Tuning a minibinder against a Campylobacter RloB family protein

The target was an RloB family protein from Campylobacter, possibly just one domain of it. Its site spanned a largely hydrophobic stretch of sheet and the neighbouring helices and loops.

Target sequence: MNKKTKPNVQIWCEGKTEEDYFNSLFKHLNYNNIKIDVKNLKNNNSYKNILYKIEKAPYVDKLIIVMDLDRAKHDTNELKILEKLIKHIKKSQDKHLFLTLDDF

Starting 88-residue minibinder: QASVAAPLPADGPGPVYVGPDDDEDPDDPTVTIENGVITFTFPDGESFSYVPGPFPDLTRAQRRRNNRLFRRMFRRFIRRLFRRLRRR

A model of the two together, with the target as the first chain:
Amino acid sequence: MNKKTKPNVQIWCEGKTEEDYFNSLFKHLNYNNIKIDVKNLKNNNSYKNILYKIEKAPYVDKLIIVMDLDRAKHDTNELKILEKLIKHIKKSQDKHLFLTLDDF
Amino acid sequence: QASVAAPLPADGPGPVYVGPDDDEDPDDPTVTIENGVITFTFPDGESFSYVPGPFPDLTRAQRRRNNRLFRRMFRRFIRRLFRRLRRR
Repeated sequence: MNKKTKPNVQIWCEGKTEEDYFNSLFKHLNYNNIKIDVKNLKNNNSYKNILYKIEKAPYVDKLIIVMDLDRAKHDTNELKILEKLIKHIKKSQDKHLFLTLDDF
Repeated sequence: QASVAAPLPADGPGPVYVGPDDDEDPDDPTVTIENGVITFTFPDGESFSYVPGPFPDLTRAQRRRNNRLFRRMFRRFIRRLFRRLRRR
């Protein structure tokens, strides 16, 4: 077989501004040989919901998560869950997390 | 023990990357969370710690700087990652 399937990459973000940025960026970069899906998590963006979604997620070659620290600043339970999320990502081979101090 | 609230310094922590341990880059900052404290440690050994609570809002200049740092960091990461991904 001479043709390979495209690698599949998902990017999870928290809102429309981020979604528009990533869509514009990947249109500009124009990687035709990689399937890129940008997902806006909207109201389902707590660290608890992220960790749950990771456990249920379909197989992808790479997962990139972009979130702010807002929930961890105001909710000690979410901070504990963020710690679990960071440990999970560090032990993974396919997951990457970007944490920002504030939203876009 | 210091009770420094972020974001006091203008060069305080910017966006932080967390990835697989096997892909560790010595130039990347690290993040740990222990006993309700978030600590960022940078390659020069400088660190900043935060606890849950009210933080001052970023100034407009700090927000622009953080967004610029994130965009540069993310673009560099994407080019590196996708280059490796195409080799598979």

All structures and outcomes here were computed, and none was checked by experiment. Initially, the binder's first strand paired with target L97 and L99, while its helix laid phenylalanines against target F22, F26, I64 and F98. Each mutant was one replacement in the best design so far.

The first replacement was I to T at position 78, in the binder's helix, where isoleucine touched target F26. Its predicted effect was to leave binding as it was. Threonine still reached F26, which may have sufficed, although binder R75 lost contact with target L25.

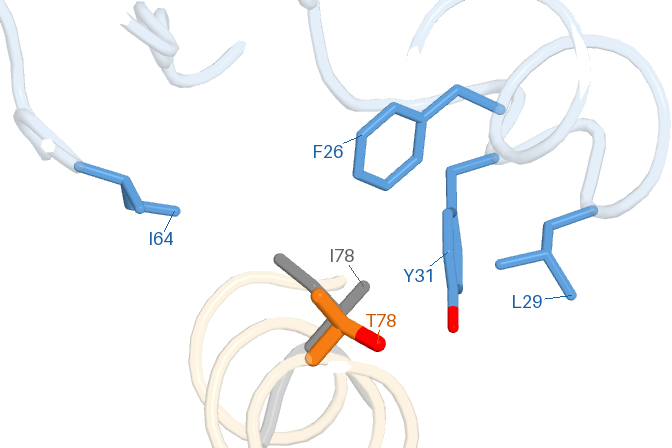
I to T at position 78, with the old side chain gray, the new one orange and target F26, L29, Y31 and I64 blue. Throughout, dashed lines are the polar contacts of just the one model drawn; the text counts only contacts that most of the models share.

R to Q at position 63 changed a helix arginine that formed salt bridges with target D102 and D103 and hydrogen bonded to the latter's backbone. Mutant and starting design were predicted to bind about equally. Glutamine only grazed D102, suggesting that the salt bridges added little, as often happens where water competes.

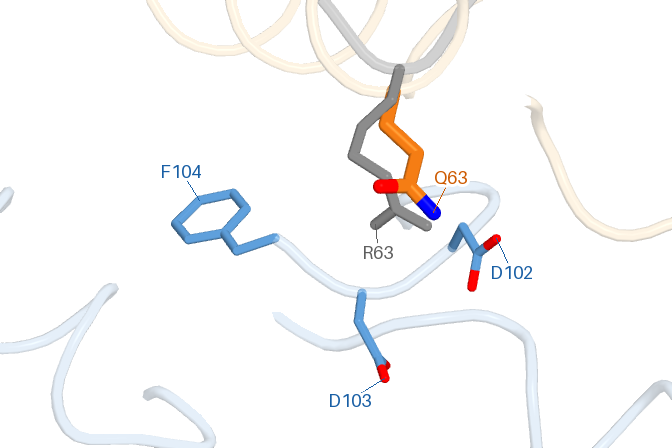
R to Q at position 63, beside target D102, D103 and F104.

F to L at position 74 involved a helix ring nestled against target F22, L25, F26, I64 and F98. Introducing leucine lowered the predicted affinity. Only the F22 and F98 contacts survived there, so the smaller side chain probably underfilled this hydrophobic pocket.

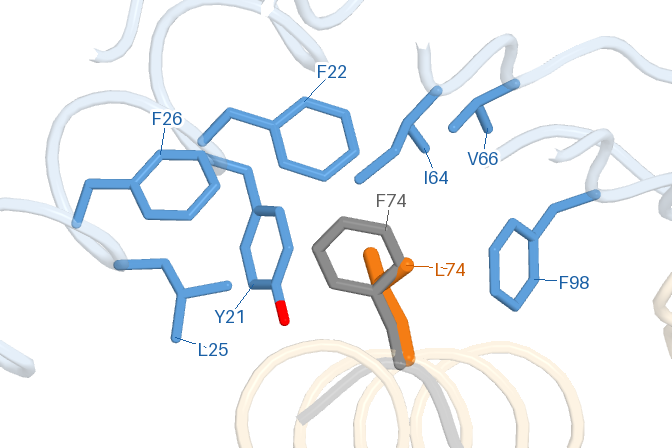
F to L at position 74, among target F22, L25, F26, I64 and F98.

Near the helix's end, R to K at position 86 replaced an arginine lying against target Y31, N33 and I34. The computed verdict was inconsequential. Lysine made no lasting contact, so those interactions seemed dispensable.

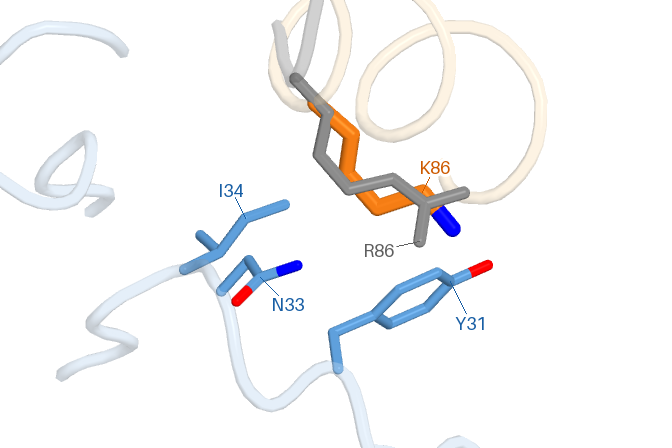
R to K at position 86, near target Y31, N33 and I34.

D to N at position 21 neutralized a loop residue that touched target K90 and shared a backbone hydrogen bond with it. Binding was expected to be on par with the starting design. Both interactions persisted, plausibly because asparagine has nearly the same shape.

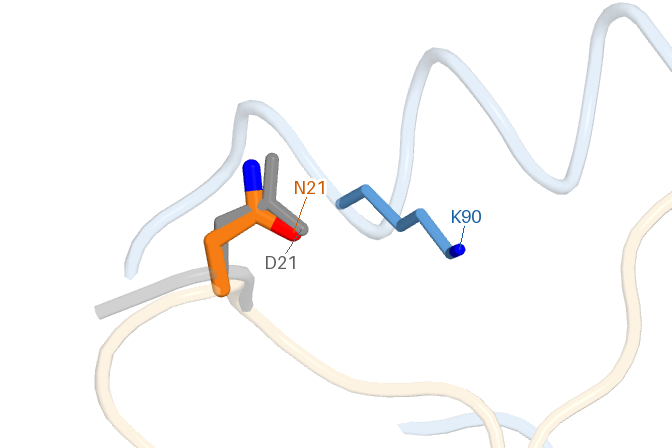
D to N at position 21, beside target K90.

F to Y at position 55 added a hydroxyl to a loop ring resting on target K73. This was a predicted improvement and became the best design so far. Tyrosine kept that contact, and its backbone hydrogen bonded to target H74. Binder Y50 also met target K73, and binder P52 met target H74 and D75, so the whole loop may have settled more snugly.

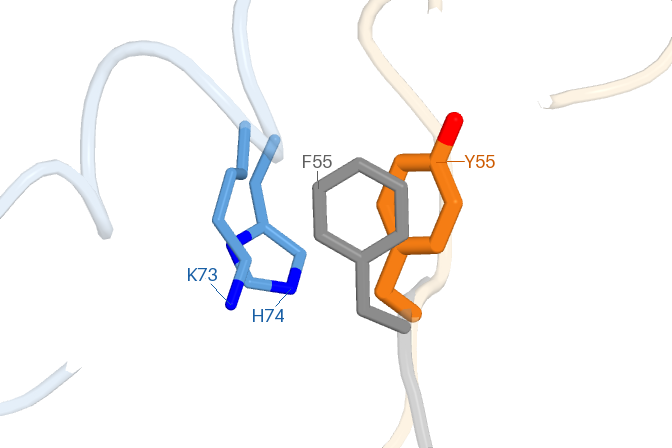
F to Y at position 55, with target K73 and H74.

With Y55 carried forward, E to T at position 46 altered a fourth-strand residue with no stable target contact. It left modelled binding about where it was. Threonine made no stable contact either, consistent with a position outside the interface.

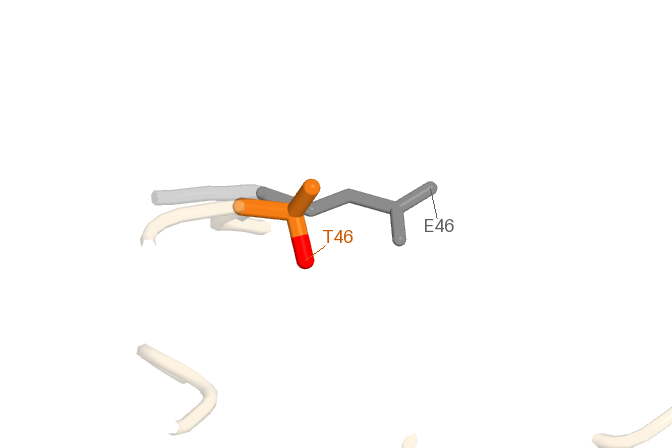
E to T at position 46, with no target residue close enough to draw.

Y to T at position 55 replaced the tyrosine engaging target K73 and H74. Against the best design so far, predicted binding was about the same. Threonine merely brushed both residues, and binder Y50 lost K73. Tyrosine was retained, but its ring and hydroxyl appeared unnecessary, and the contacts did not fully explain its earlier advantage.

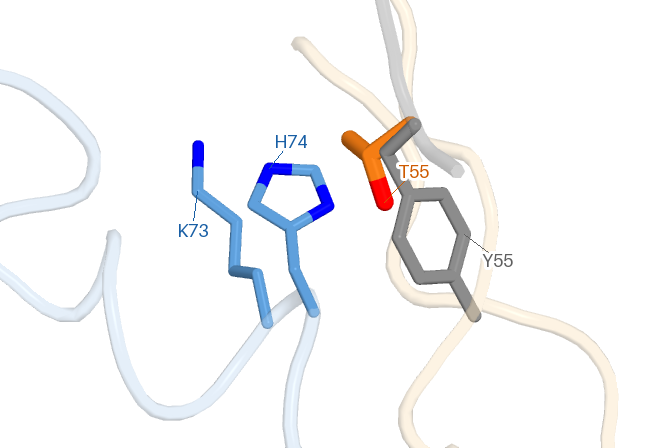
Y to T at position 55, with target K73 and H74.

L to F at position 85 enlarged a helix residue touching target P7 and K62. Introducing the ring kept predicted affinity roughly level. It additionally reached target V9, I34 and D61, but broader contact here apparently bought little.

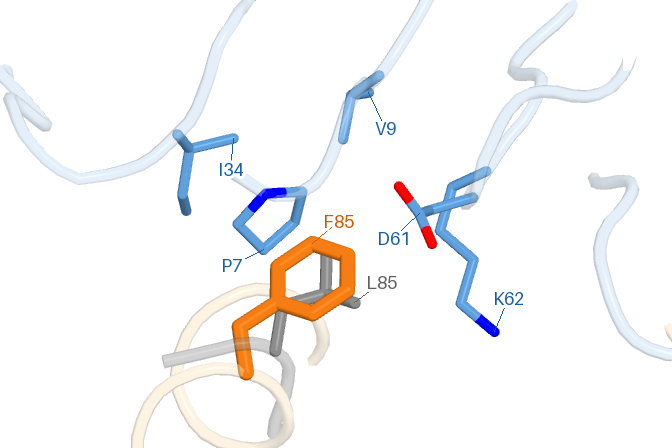
L to F at position 85, among target P7, V9, I34, D61 and K62.

F to M at position 82 replaced a helix ring contacting target V9, F26, Y31, I34 and I36. The prediction came out neutral. Methionine lost V9 and F26 but held the rest, so a flexible hydrophobic chain was perhaps enough.

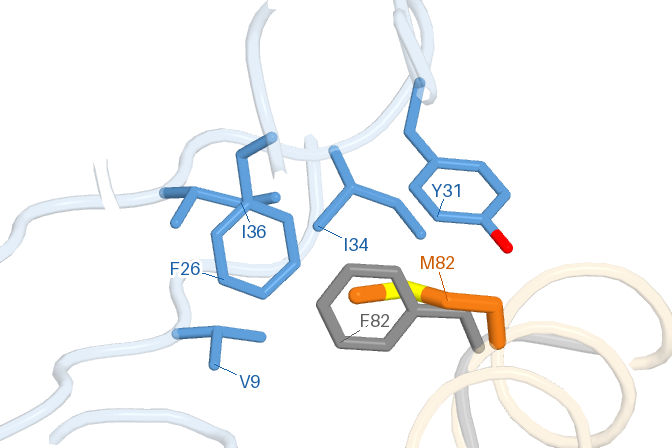
F to M at position 82, among target V9, F26, Y31, I34 and I36.

G to E at position 53 changed a loop glycine whose backbone hydrogen bonded to that of target K73. The mutant was expected to bind more weakly than the best design so far. Glutamate made no steady contact, binder P52 left target H74 and D75, and binder F40 left target L69. The loop may have needed glycine's small size or unusual backbone freedom.

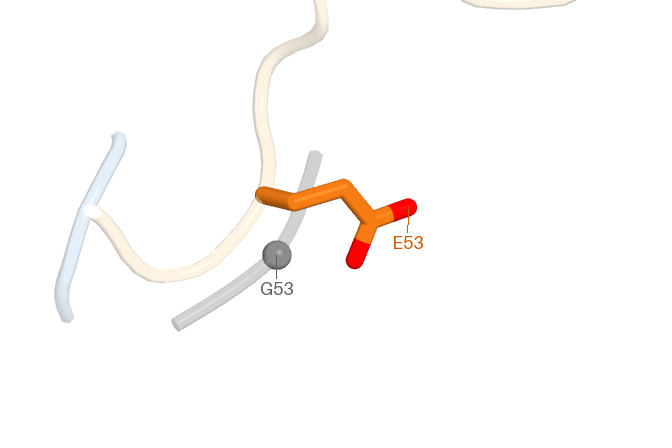
G to E at position 53, with the old binder overlaid on the new pose and no target residue close enough to draw.

In the second strand, I to W at position 33 replaced a residue packed against target helix residues L79, L82 and E83. This was a predicted setback. Tryptophan kept these and added target I86, but binder I38, F40 and Y50 lost target L79, L69 and K73, respectively. Despite new contacts elsewhere, its bulk probably disrupted neighbouring packing.

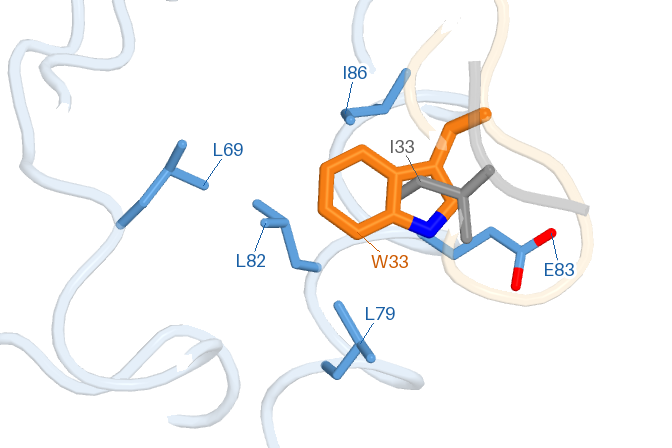
I to W at position 33, among target L69, L79, L82, E83 and I86.

R to I at position 75 exchanged a helix arginine leaning on target L25. It did little to predicted binding. Isoleucine touched the same leucine, presumably standing in for arginine's hydrocarbon stem.

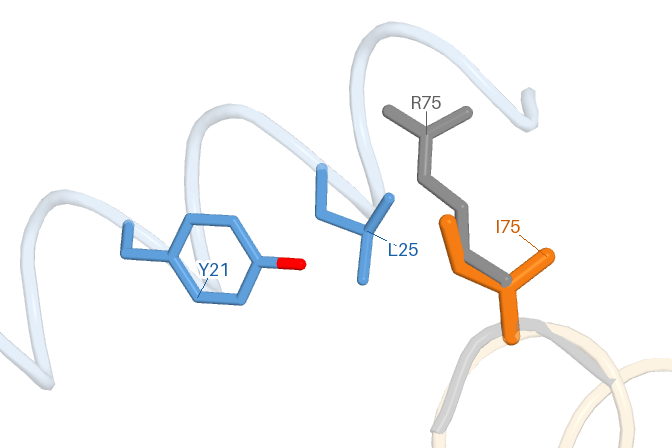
R to I at position 75, near target Y21 and L25.

L to M at position 81 changed a helix residue against target K62. The mutant and the best design so far bound similarly in the prediction. Methionine also reached target I64, but either hydrophobic side chain seemed adequate.

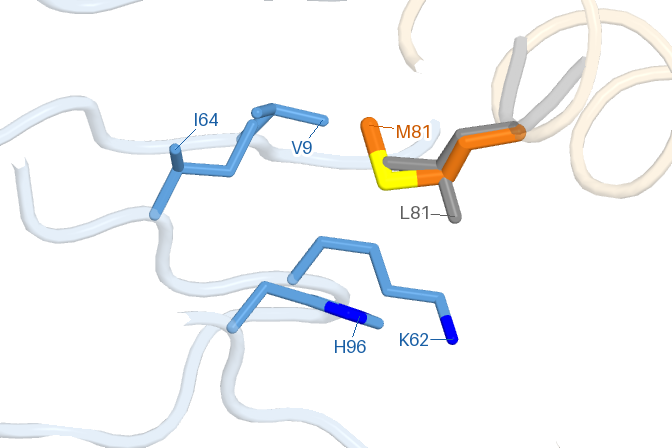
L to M at position 81, near target V9, K62, I64 and H96.

I to K at position 33 put a charge where isoleucine met target L79, L82 and E83. Introducing lysine reduced the computed affinity. It found no stable partner, and binder I38, F40 and Y50 lost the same contacts as with tryptophan, though salt bridges formed elsewhere. This largely nonpolar patch likely disfavoured charge as well as bulk.

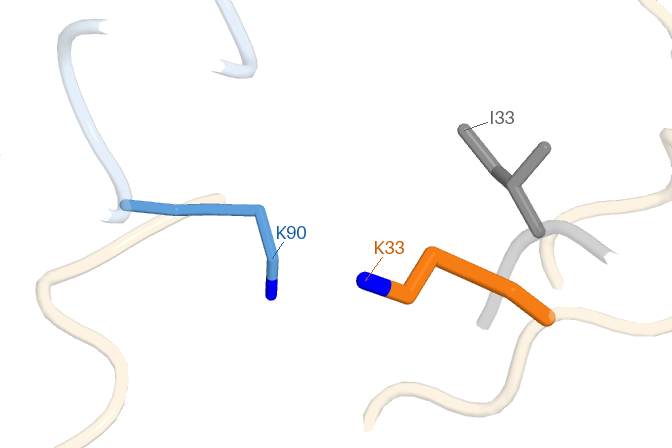
I to K at position 33, with the old binder overlaid on the new pose and target K90 drawn.

P to S at position 20 replaced a loop proline, just past the first strand, that touched target S92, Q93 and H96. The computed verdict was beneficial, making this the best design so far. Serine only skimmed target K90, S92 and Q93, while binder D21 released K90 and binder D23 gained target H96. Removing proline's constraint may have let the loop relax, but the contacts alone did not explain the gain.

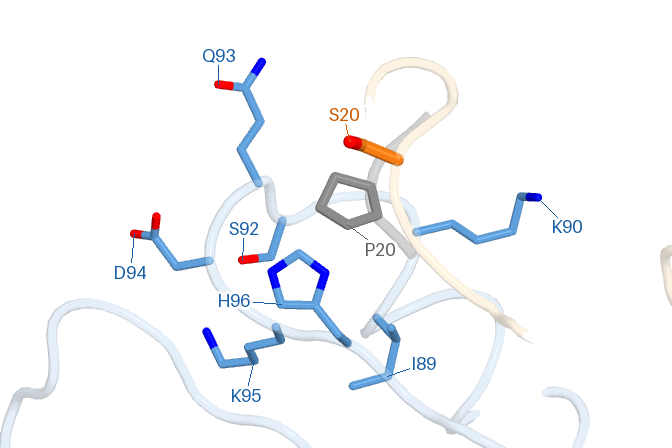
P to S at position 20, near target K90, S92, Q93 and H96.

With S20 and Y55 in place, Y to F at position 17 altered a first-strand tyrosine that lay against target H96 and F98 and hydrogen bonded to H96. Binding was expected to be weaker than for the best design so far. Phenylalanine preserved the packing but not the hydrogen bond, pointing to the hydroxyl as the likely difference.

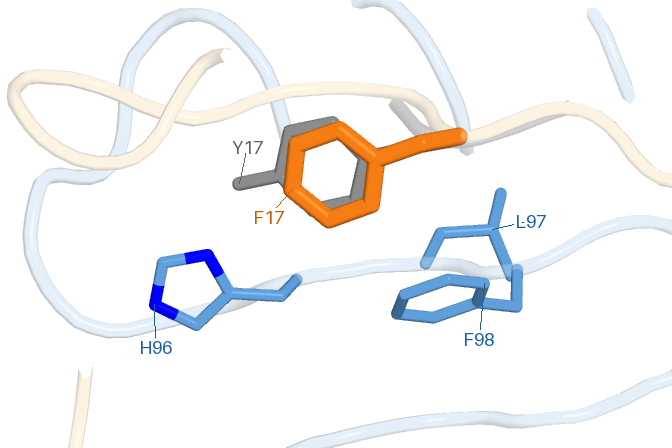
Y to F at position 17, beside target H96, L97 and F98.

The best design overall carried F to Y at position 55 and P to S at position 20. It was predicted to bind better than the start, with a confidently modelled interface.

Final sequence: QASVAAPLPADGPGPVYVGSDDDEDPDDPTVTIENGVITFTFPDGESFSYVPGPYPDLTRAQRRRNNRLFRRMFRRFIRRLFRRLRRR

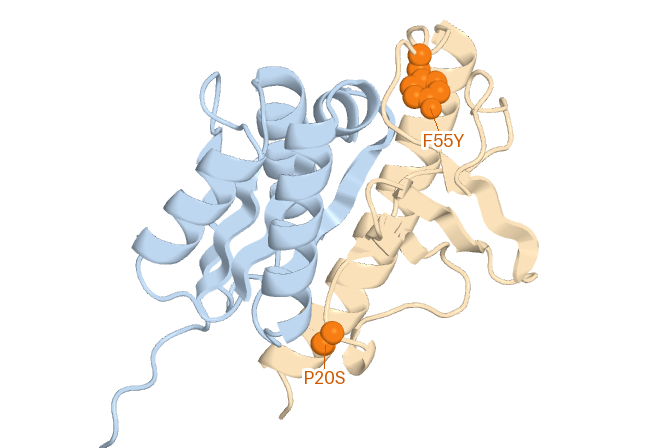
The final complex, with the target pale blue, the binder pale orange and the changed side chains, S20 and Y55, as orange spheres.

Overall, the predictions favoured a binder that paired V16 and V18 with the target's L97 to L99 strand and packed hydrophobic residues on the surrounding surfaces. On the binder, they preferred a large ring at 74 for the pocket around target F22 and F98, tyrosine at 17 to hydrogen bond with target H96, a medium-sized hydrophobic residue at 33 against target L79 and L82, and glycine at 53 beside target K73. In the binder's loops, serine was preferred to proline at 20 and tyrosine to phenylalanine at 55, where threonine did about as well as tyrosine.

Binder positions 21, 46, 63, 75, 78, 81, 82, 85 and 86 each tolerated the one replacement tried, even when contacts came or went. What the predictions argued against was shrinking F74, removing the hydroxyl from Y17, putting glutamate at 53, or introducing a bulky ring or positive charge at 33.